# Reworking a nanobody against FabZ

The target is FabZ from Pseudothermotoga lettingae, the 3-hydroxyacyl-[acyl-carrier-protein] dehydratase of bacterial fatty acid synthesis. The site lies mostly on β-strands, where a hydrophobic patch sits among charged side chains.

Target sequence: MNIDEIKQILPHRFPMLLVDRIVEKSEDHAKAIKNVTASEIFFLGHFPAYPIYPGVLIIEGLAQTAGLMLLNRGESVIPVFAGIDNARFKSEVRPGDVLEYEVWLKERKLGMAKVEAIAKVQGKIVATATLLVGVRKNEK

Starting nanobody: EVQLVESGGGVVQPGGSLRLSCVASRITFGLEYMAWYRQTPGNQRDWLATINLEGSTYYADSVKGRFTVSRDNAKNTVYLQMNSLRPEDTALYYCRDVDNDYWGQGTLVTVSS

Folding the sequences together gives this model.
């Protein structure tokens, strides 16, 4: 699933669309890629002398991957967080890294989904979290 | 480097049960995420189940209620209990170290009358 197909599912756009490609997708599991380039707008402020991809944006990319797992083309909804549990950051992510996102659905109830999520660089875990995500109707 | 060895595959009749094992070696600490996949000829590996270090489990809909993943952290071993087996469950079953992206060699399960 390329970026044009992702845009048909997610409402996010530059600079907050933080998933470049879906590698695997089902109703209960997904894998995605985010390329971290030297030209990321966030490095203007984080940090000019030593660019580090912000950890909170890794969590956002994981949530967008969960949204791509849970949502279908043409749904008019805005994905929202209800919670982030047990987030851990194990290594810095730098320009030139490729983030690999992997998410698993634990449960759905009452318009909410609980999702386990990991991020890896070069086959090593750099972040983990449990996400509680929901949706809001997108008014045109 | 982690080494993964699957075992417990075999031939079983429809409706039968098998328990697969995956022993991980050459590790310093327990692996955070372990998963089971299966593969039929000419197809990609299908994700079946994942278990984390705390014992939380995640299942593909196709096996939910029939398969159970568990782990024995003292033995660095992950299990897949497969019940109510069907002919379409016939596949090569792989254990995956999700943390490091290592795979075992697989164990064959054949479900036939």

All structures and outcomes here are computed, and none has been checked by experiment. Numbering is sequential along each chain and follows no antibody scheme.

The patch consists of FabZ Trp104, Ile118 and Ile125. In the starting model, binder Tyr33, Trp47, Thr50, Tyr58 and Val98 gather around Trp104, while binder Arg96 and Asp101 form salt bridges with FabZ Glu102 and Lys120, respectively. Each mutant is compared with its parent, the best design up to that point.

## 1. Y58L, Y59Q, D101E

These substitutions in the binder are expected to lower affinity sharply. In the parent, CDR2 Tyr58 lies against FabZ Trp104 and Lys106 and hydrogen-bonds to Glu116, while binder Tyr59 only grazes FabZ Asp28. The mutant cannot be placed reliably. Losing the ring at 58 may matter, as may lengthening the acid that pairs with FabZ Lys120.

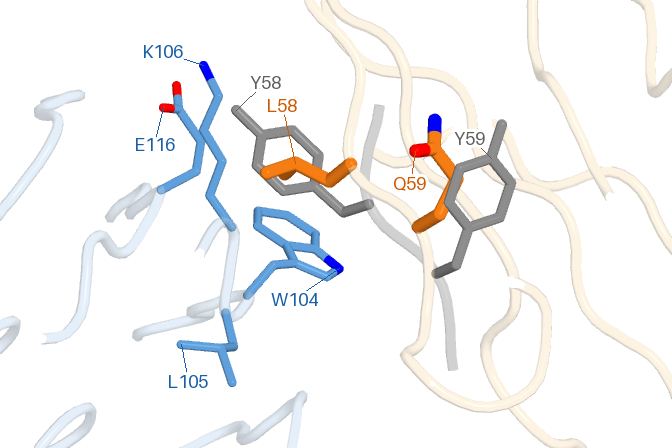
Y58L and Y59Q with FabZ Trp104, Lys106 and Glu116, showing old side chains in gray, new ones in orange and target residues in blue. These views use one predicted model apiece and draw its polar contacts as dashes; a bond that most other predictions lack is treated as absent in the text.

## 2. L31I, Y58F, N100S

The predicted effect of this trio is stronger binding, and it becomes the parent. Phe58 still covers FabZ Trp104, Lys106 and Glu116, so the lost hydrogen bond appears dispensable. Binder residue 31 makes no lasting contact and residue 100 skims FabZ Gly123, both as before. Binder Glu32 newly leans on FabZ Ile125, but no single substitution can take the credit.

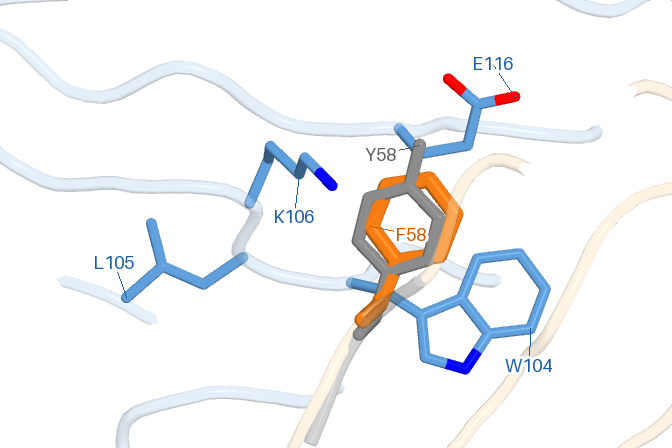
Y58F beside FabZ Trp104, Lys106 and Glu116.

## 3. E32F, Y59R

Placed in the parent, this pair shifts predicted binding far in the unfavorable direction, leaving no dependable complex. CDR1 Glu32 forms a salt bridge with FabZ Lys90 in the parent, which phenylalanine cannot reproduce. That loss is a plausible cause, although the arginine at 59 may contribute.

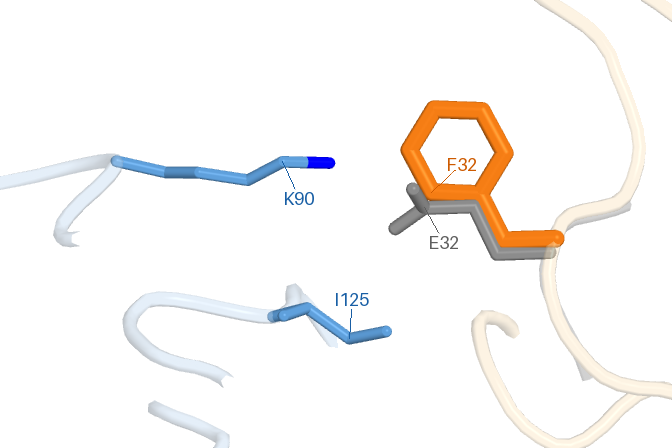
E32F with FabZ Lys90 and Ile125.

## 4. Y33R, N52F, F58P

This combination is expected to lower affinity. The parent's Tyr33 spans FabZ Trp104, Ile118 and Ile125 and hydrogen-bonds to Glu116, whereas Arg33 merely brushes the two isoleucines and FabZ Thr128. Pro58 retains only the Trp104 contact. Binder Glu32 loses its partners, and the backbone hydrogen bond between binder Thr57 and FabZ Lys106 disappears.

Phe52 does settle against FabZ Trp104, Lys106 and Glu116, and binder Glu54 and Ser56 pick up Lys106, but these gains apparently fall short.

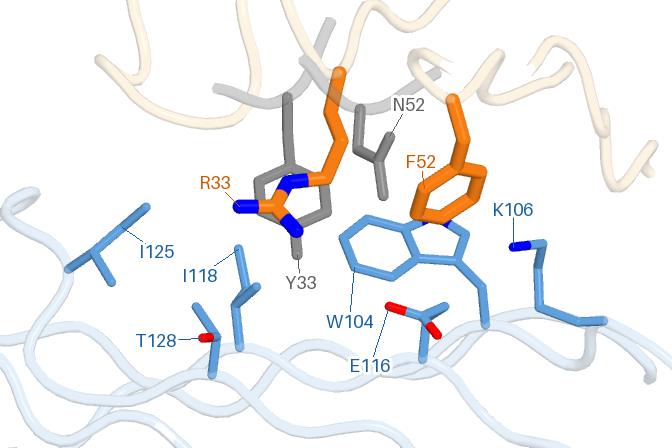
Y33R and N52F with FabZ Trp104, Lys106, Glu116, Ile118 and Ile125.

## 5. R96E, S100I

Binding is predicted to become much weaker with these two substitutions. CDR3 Arg96 sits close to FabZ Lys31 and Lys120, so reversing its charge might look attractive. However, it also pairs with FabZ Glu102, which a glutamate would probably repel. The mutant has no trustworthy orientation, and the bulk of Ile100 could share the blame.

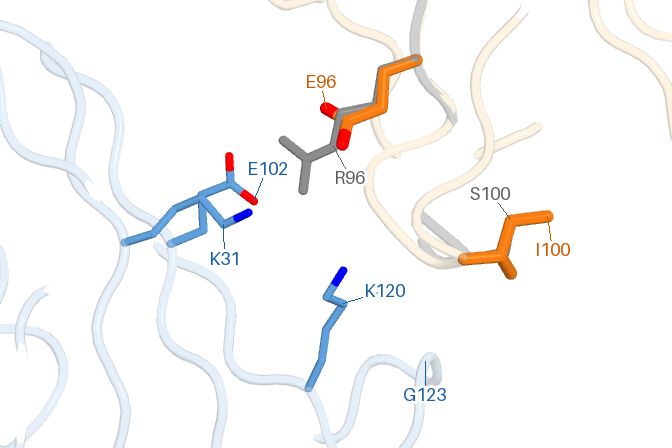
R96E and S100I laid onto the parent's pose, with FabZ Lys31, Glu102, Lys120 and Gly123.

## 6. F58M, Y59Q, S100N

Introduced into the parent, these substitutions shift modelled binding unfavorably. Met58 reaches the same FabZ residues as phenylalanine, while Gln59 and Asn100 remain peripheral. FabZ Lys106 trades its hydrogen bond with binder Thr57 for one with Ser56. The contacts explain little, though a flexible methionine may cover the patch less well than a flat ring.

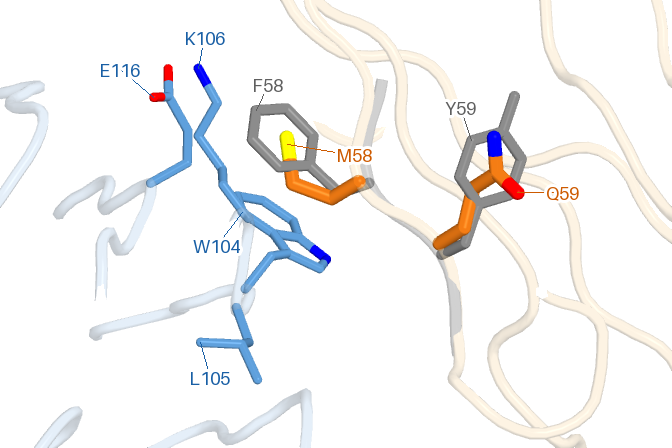
F58M and Y59Q with FabZ Trp104, Lys106 and Glu116.

## 7. Y33F, T57V

Together these are expected to reduce affinity severely, and the binder's placement becomes uncertain. Each removes a hydroxyl. That of Tyr33 bonds to FabZ Glu116, whereas Thr57 holds FabZ Lys106 through a backbone hydrogen bond that valine could in principle keep. This casts suspicion on Y33F without clearing T57V.

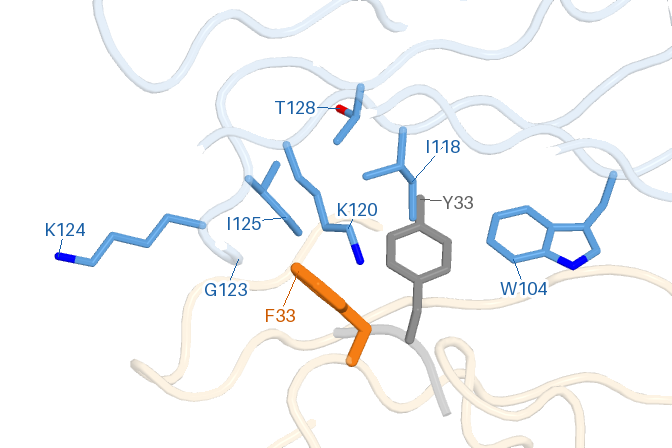
Y33F among FabZ Trp104, Ile118, Lys120 and Ile125.

## 8. N52Y, T57V, Y59L

The computed effect of these CDR2 substitutions is much weaker binding, with no well-defined interface. The parent's Asn52 just reaches FabZ Glu116, and tyrosine might crowd that spot, although Phe52 finds room in mutant 4. T57V again accompanies a large loss, but again is not tested alone.

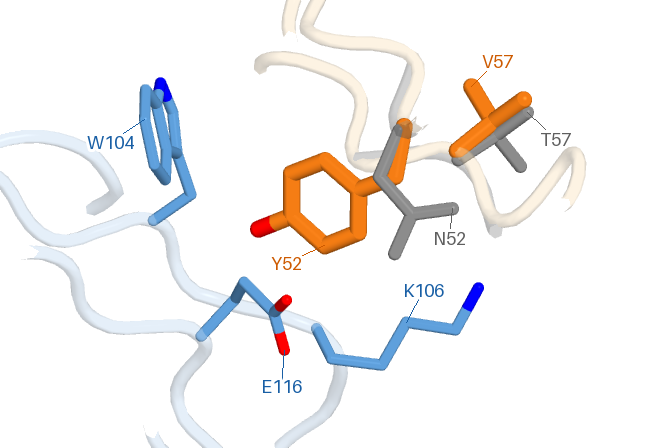
N52Y and T57V laid onto the parent's pose, with FabZ Trp104, Lys106 and Glu116.

## 9. F58Y, D99F

In the parent, this pair moves predicted binding steeply downward and yields no convincing complex. Tyr58 fits the starting interface, so D99F is the likelier cause. Asp99 rests against FabZ Ile125, and a phenyl ring may be too large there despite the hydrophobic neighbor.

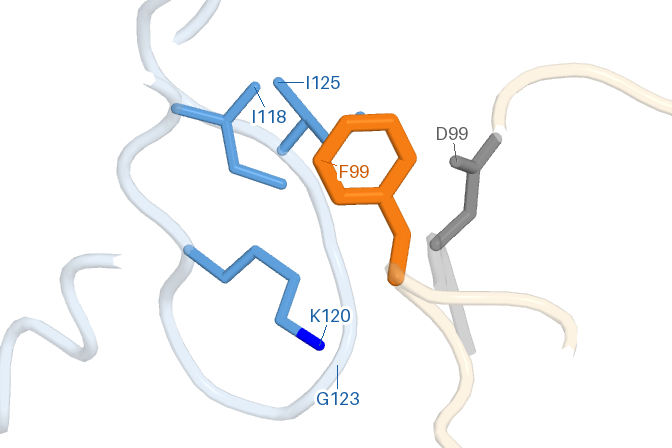
D99F laid onto the parent's pose, with FabZ Ile118, Lys120, Gly123 and Ile125.

## 10. D99E, S100G

These CDR3 substitutions are expected to raise affinity, and both are carried forward. Where Asp99 only rests on FabZ Ile125, Glu99 also lies along Lys124, hydrogen-bonds to the Ile125 backbone and adds a backbone hydrogen bond with Lys120. The extra methylene plausibly supplies the reach. Gly100 stays at the fringe near FabZ Gly123, but may help the loop adjust.

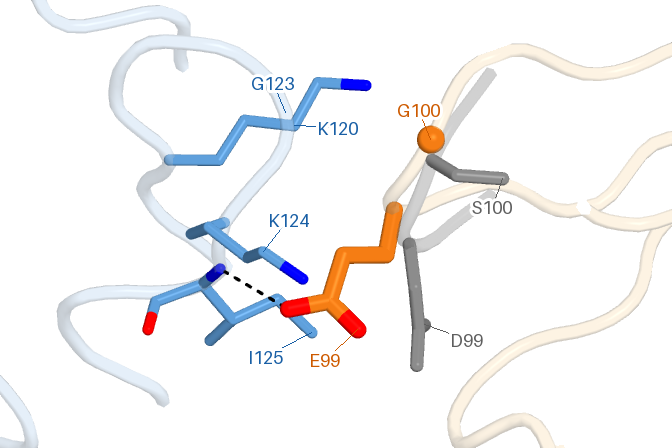
D99E and S100G with FabZ Lys120, Gly123, Lys124 and Ile125.

## 11. Y33N, F58S, D101S

The predicted result of this set is far weaker binding, and the nanobody no longer docks reliably. Small polar side chains replace two rings that cover FabZ Trp104, and serine cannot maintain the salt bridge to FabZ Lys120. Any or all of these losses could be responsible.

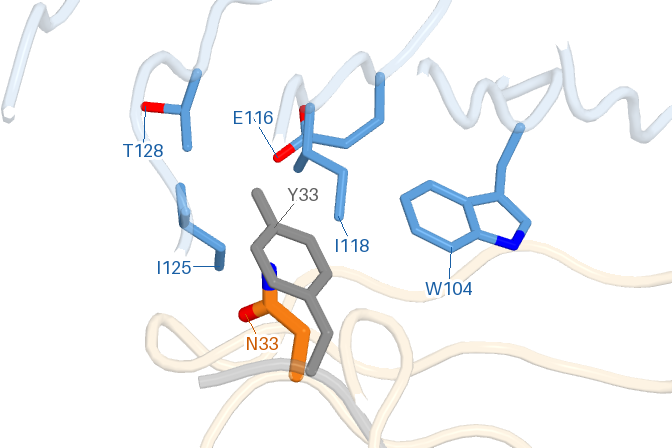
Y33N laid onto the parent's pose, with FabZ Trp104, Glu116, Ile118 and Ile125.

## 12. F58Y, D101E

Added to the parent, these two shift computed binding unfavorably. Tyr58 regains its hydrogen bond to FabZ Glu116. Glu101 keeps the bridge to FabZ Lys120, but its acidic neighbor on the target is now Glu102 instead of Glu100. That repulsion, or the cost of desolvating the hydroxyl, might outweigh the added bond.

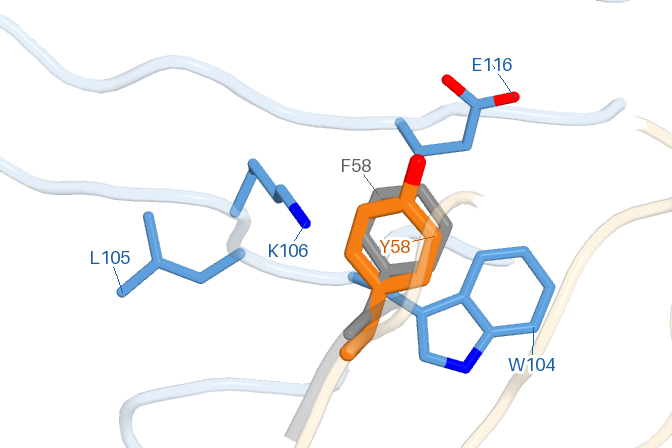
F58Y beside FabZ Trp104, Lys106 and Glu116.

## 13. E32Q, T50I

This pair is expected to cost a great deal of affinity, and no clear binding mode emerges. Gln32 lacks the charge that pairs with FabZ Lys90. Thr50 both touches and hydrogen-bonds to FabZ Trp104, and isoleucine replaces its hydroxyl with hydrocarbon. Either polar interaction could be important.

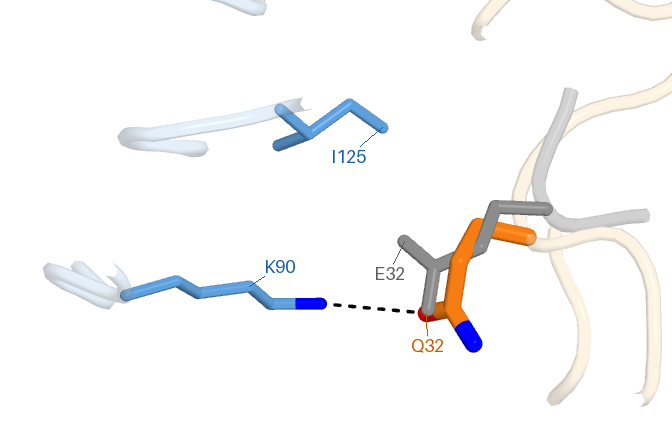
E32Q with FabZ Lys90 and Ile125.

## 14. T50D, E99D

Much weaker binding is predicted for these substitutions, again without a reliable complex. Shortening Glu99 presumably sacrifices its reach along FabZ Lys124 and Ile125. Earlier parents dock with Asp99, however, so placing a charge at 50 against FabZ Trp104 may be the larger problem.

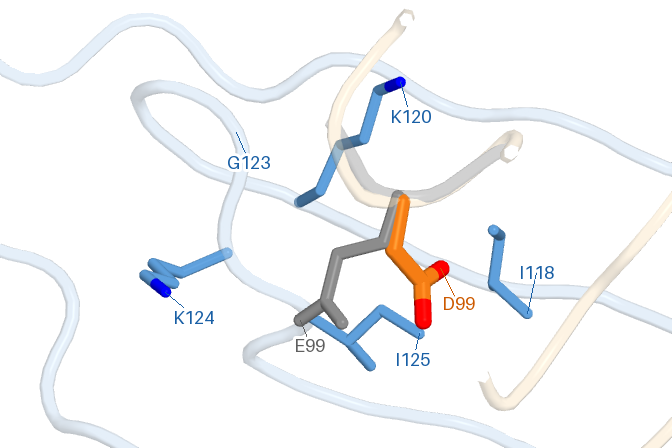
E99D laid onto the parent's pose, with FabZ Lys120, Lys124 and Ile125.

## 15. F29D, G30P

Placed in the parent, these CDR1 substitutions shift predicted binding favorably, and both are kept. Neither position makes lasting contact with FabZ before or after, so the contacts do not explain the gain. Proline might stiffen the loop leading into binder Glu32 and Tyr33.

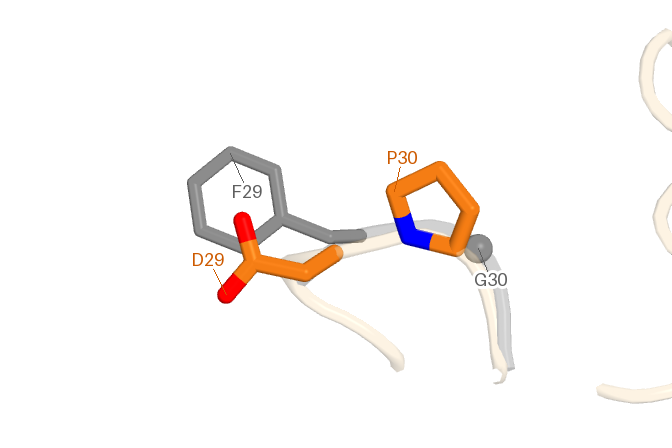
F29D and G30P, with no FabZ residue close enough to be drawn.

## 16. G100L, D101L

The two leucines are expected to lower affinity greatly. Leu100 finds no stable partner, and Leu101 gives up the salt bridge to FabZ Lys120 for a glancing contact with Gly123. Binder Arg96 also loses its bridge to FabZ Glu102. New packing between binder Val98 and FabZ Ile118 seems to be poor compensation.

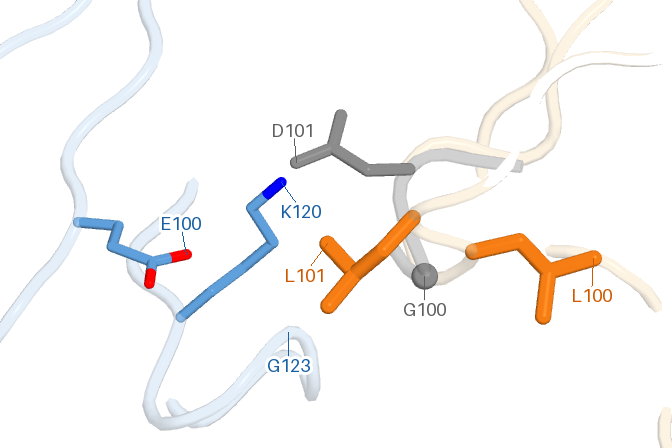
G100L and D101L with FabZ Glu100, Lys120 and Gly123.

## The resulting design and what FabZ favors

The best design is mutant 15, which carries F29D, G30P, L31I, Y58F, D99E and N100G relative to the start. It is predicted to bind far better than the starting nanobody, through a confidently modelled interface.

Final sequence: EVQLVESGGGVVQPGGSLRLSCVASRITDPIEYMAWYRQTPGNQRDWLATINLEGSTFYADSVKGRFTVSRDNAKNTVYLQMNSLRPEDTALYYCRDVEGDYWGQGTLVTVSS

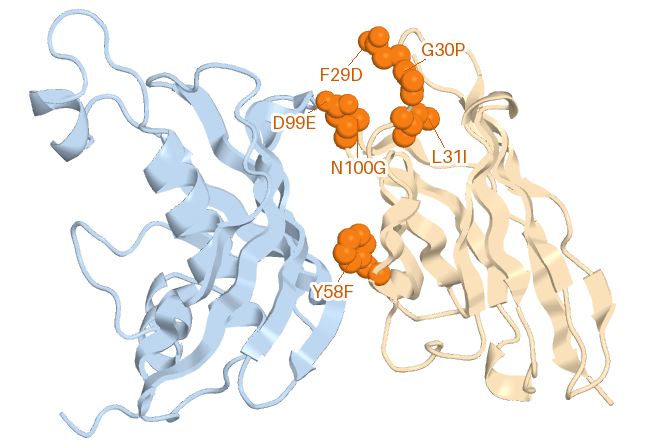
The final complex, with FabZ in pale blue, the binder in pale orange and side chains that differ from the start as orange spheres.

The predictions favor a binder that surrounds FabZ Trp104 with Tyr33, Trp47 and Phe58, supported by the smaller Thr50 and Val98. Hydrogen bonds accompany this packing, from binder Tyr33 and Asn52 to FabZ Glu116, from Thr50 to Trp104, and through the backbone from Thr57 to Lys106.

Around that center they favor complementary charges, with binder Glu32, Arg96 and Asp101 facing FabZ Lys90, Glu102 and Lys120, respectively. CDR3 does best with glutamate at 99, reaching the FabZ Ile125 backbone, alongside glycine at 100. Binder Asp29 and Pro30 help as a pair without contacting the target.

The predictions argue against combinations that remove the rings at 33 or 58, strip the hydroxyls at 33, 50 or 57, break the salt bridges, or put bulky hydrophobic residues at 99 to 101. Because every mutant carries several substitutions, each preference at a single position remains an inference.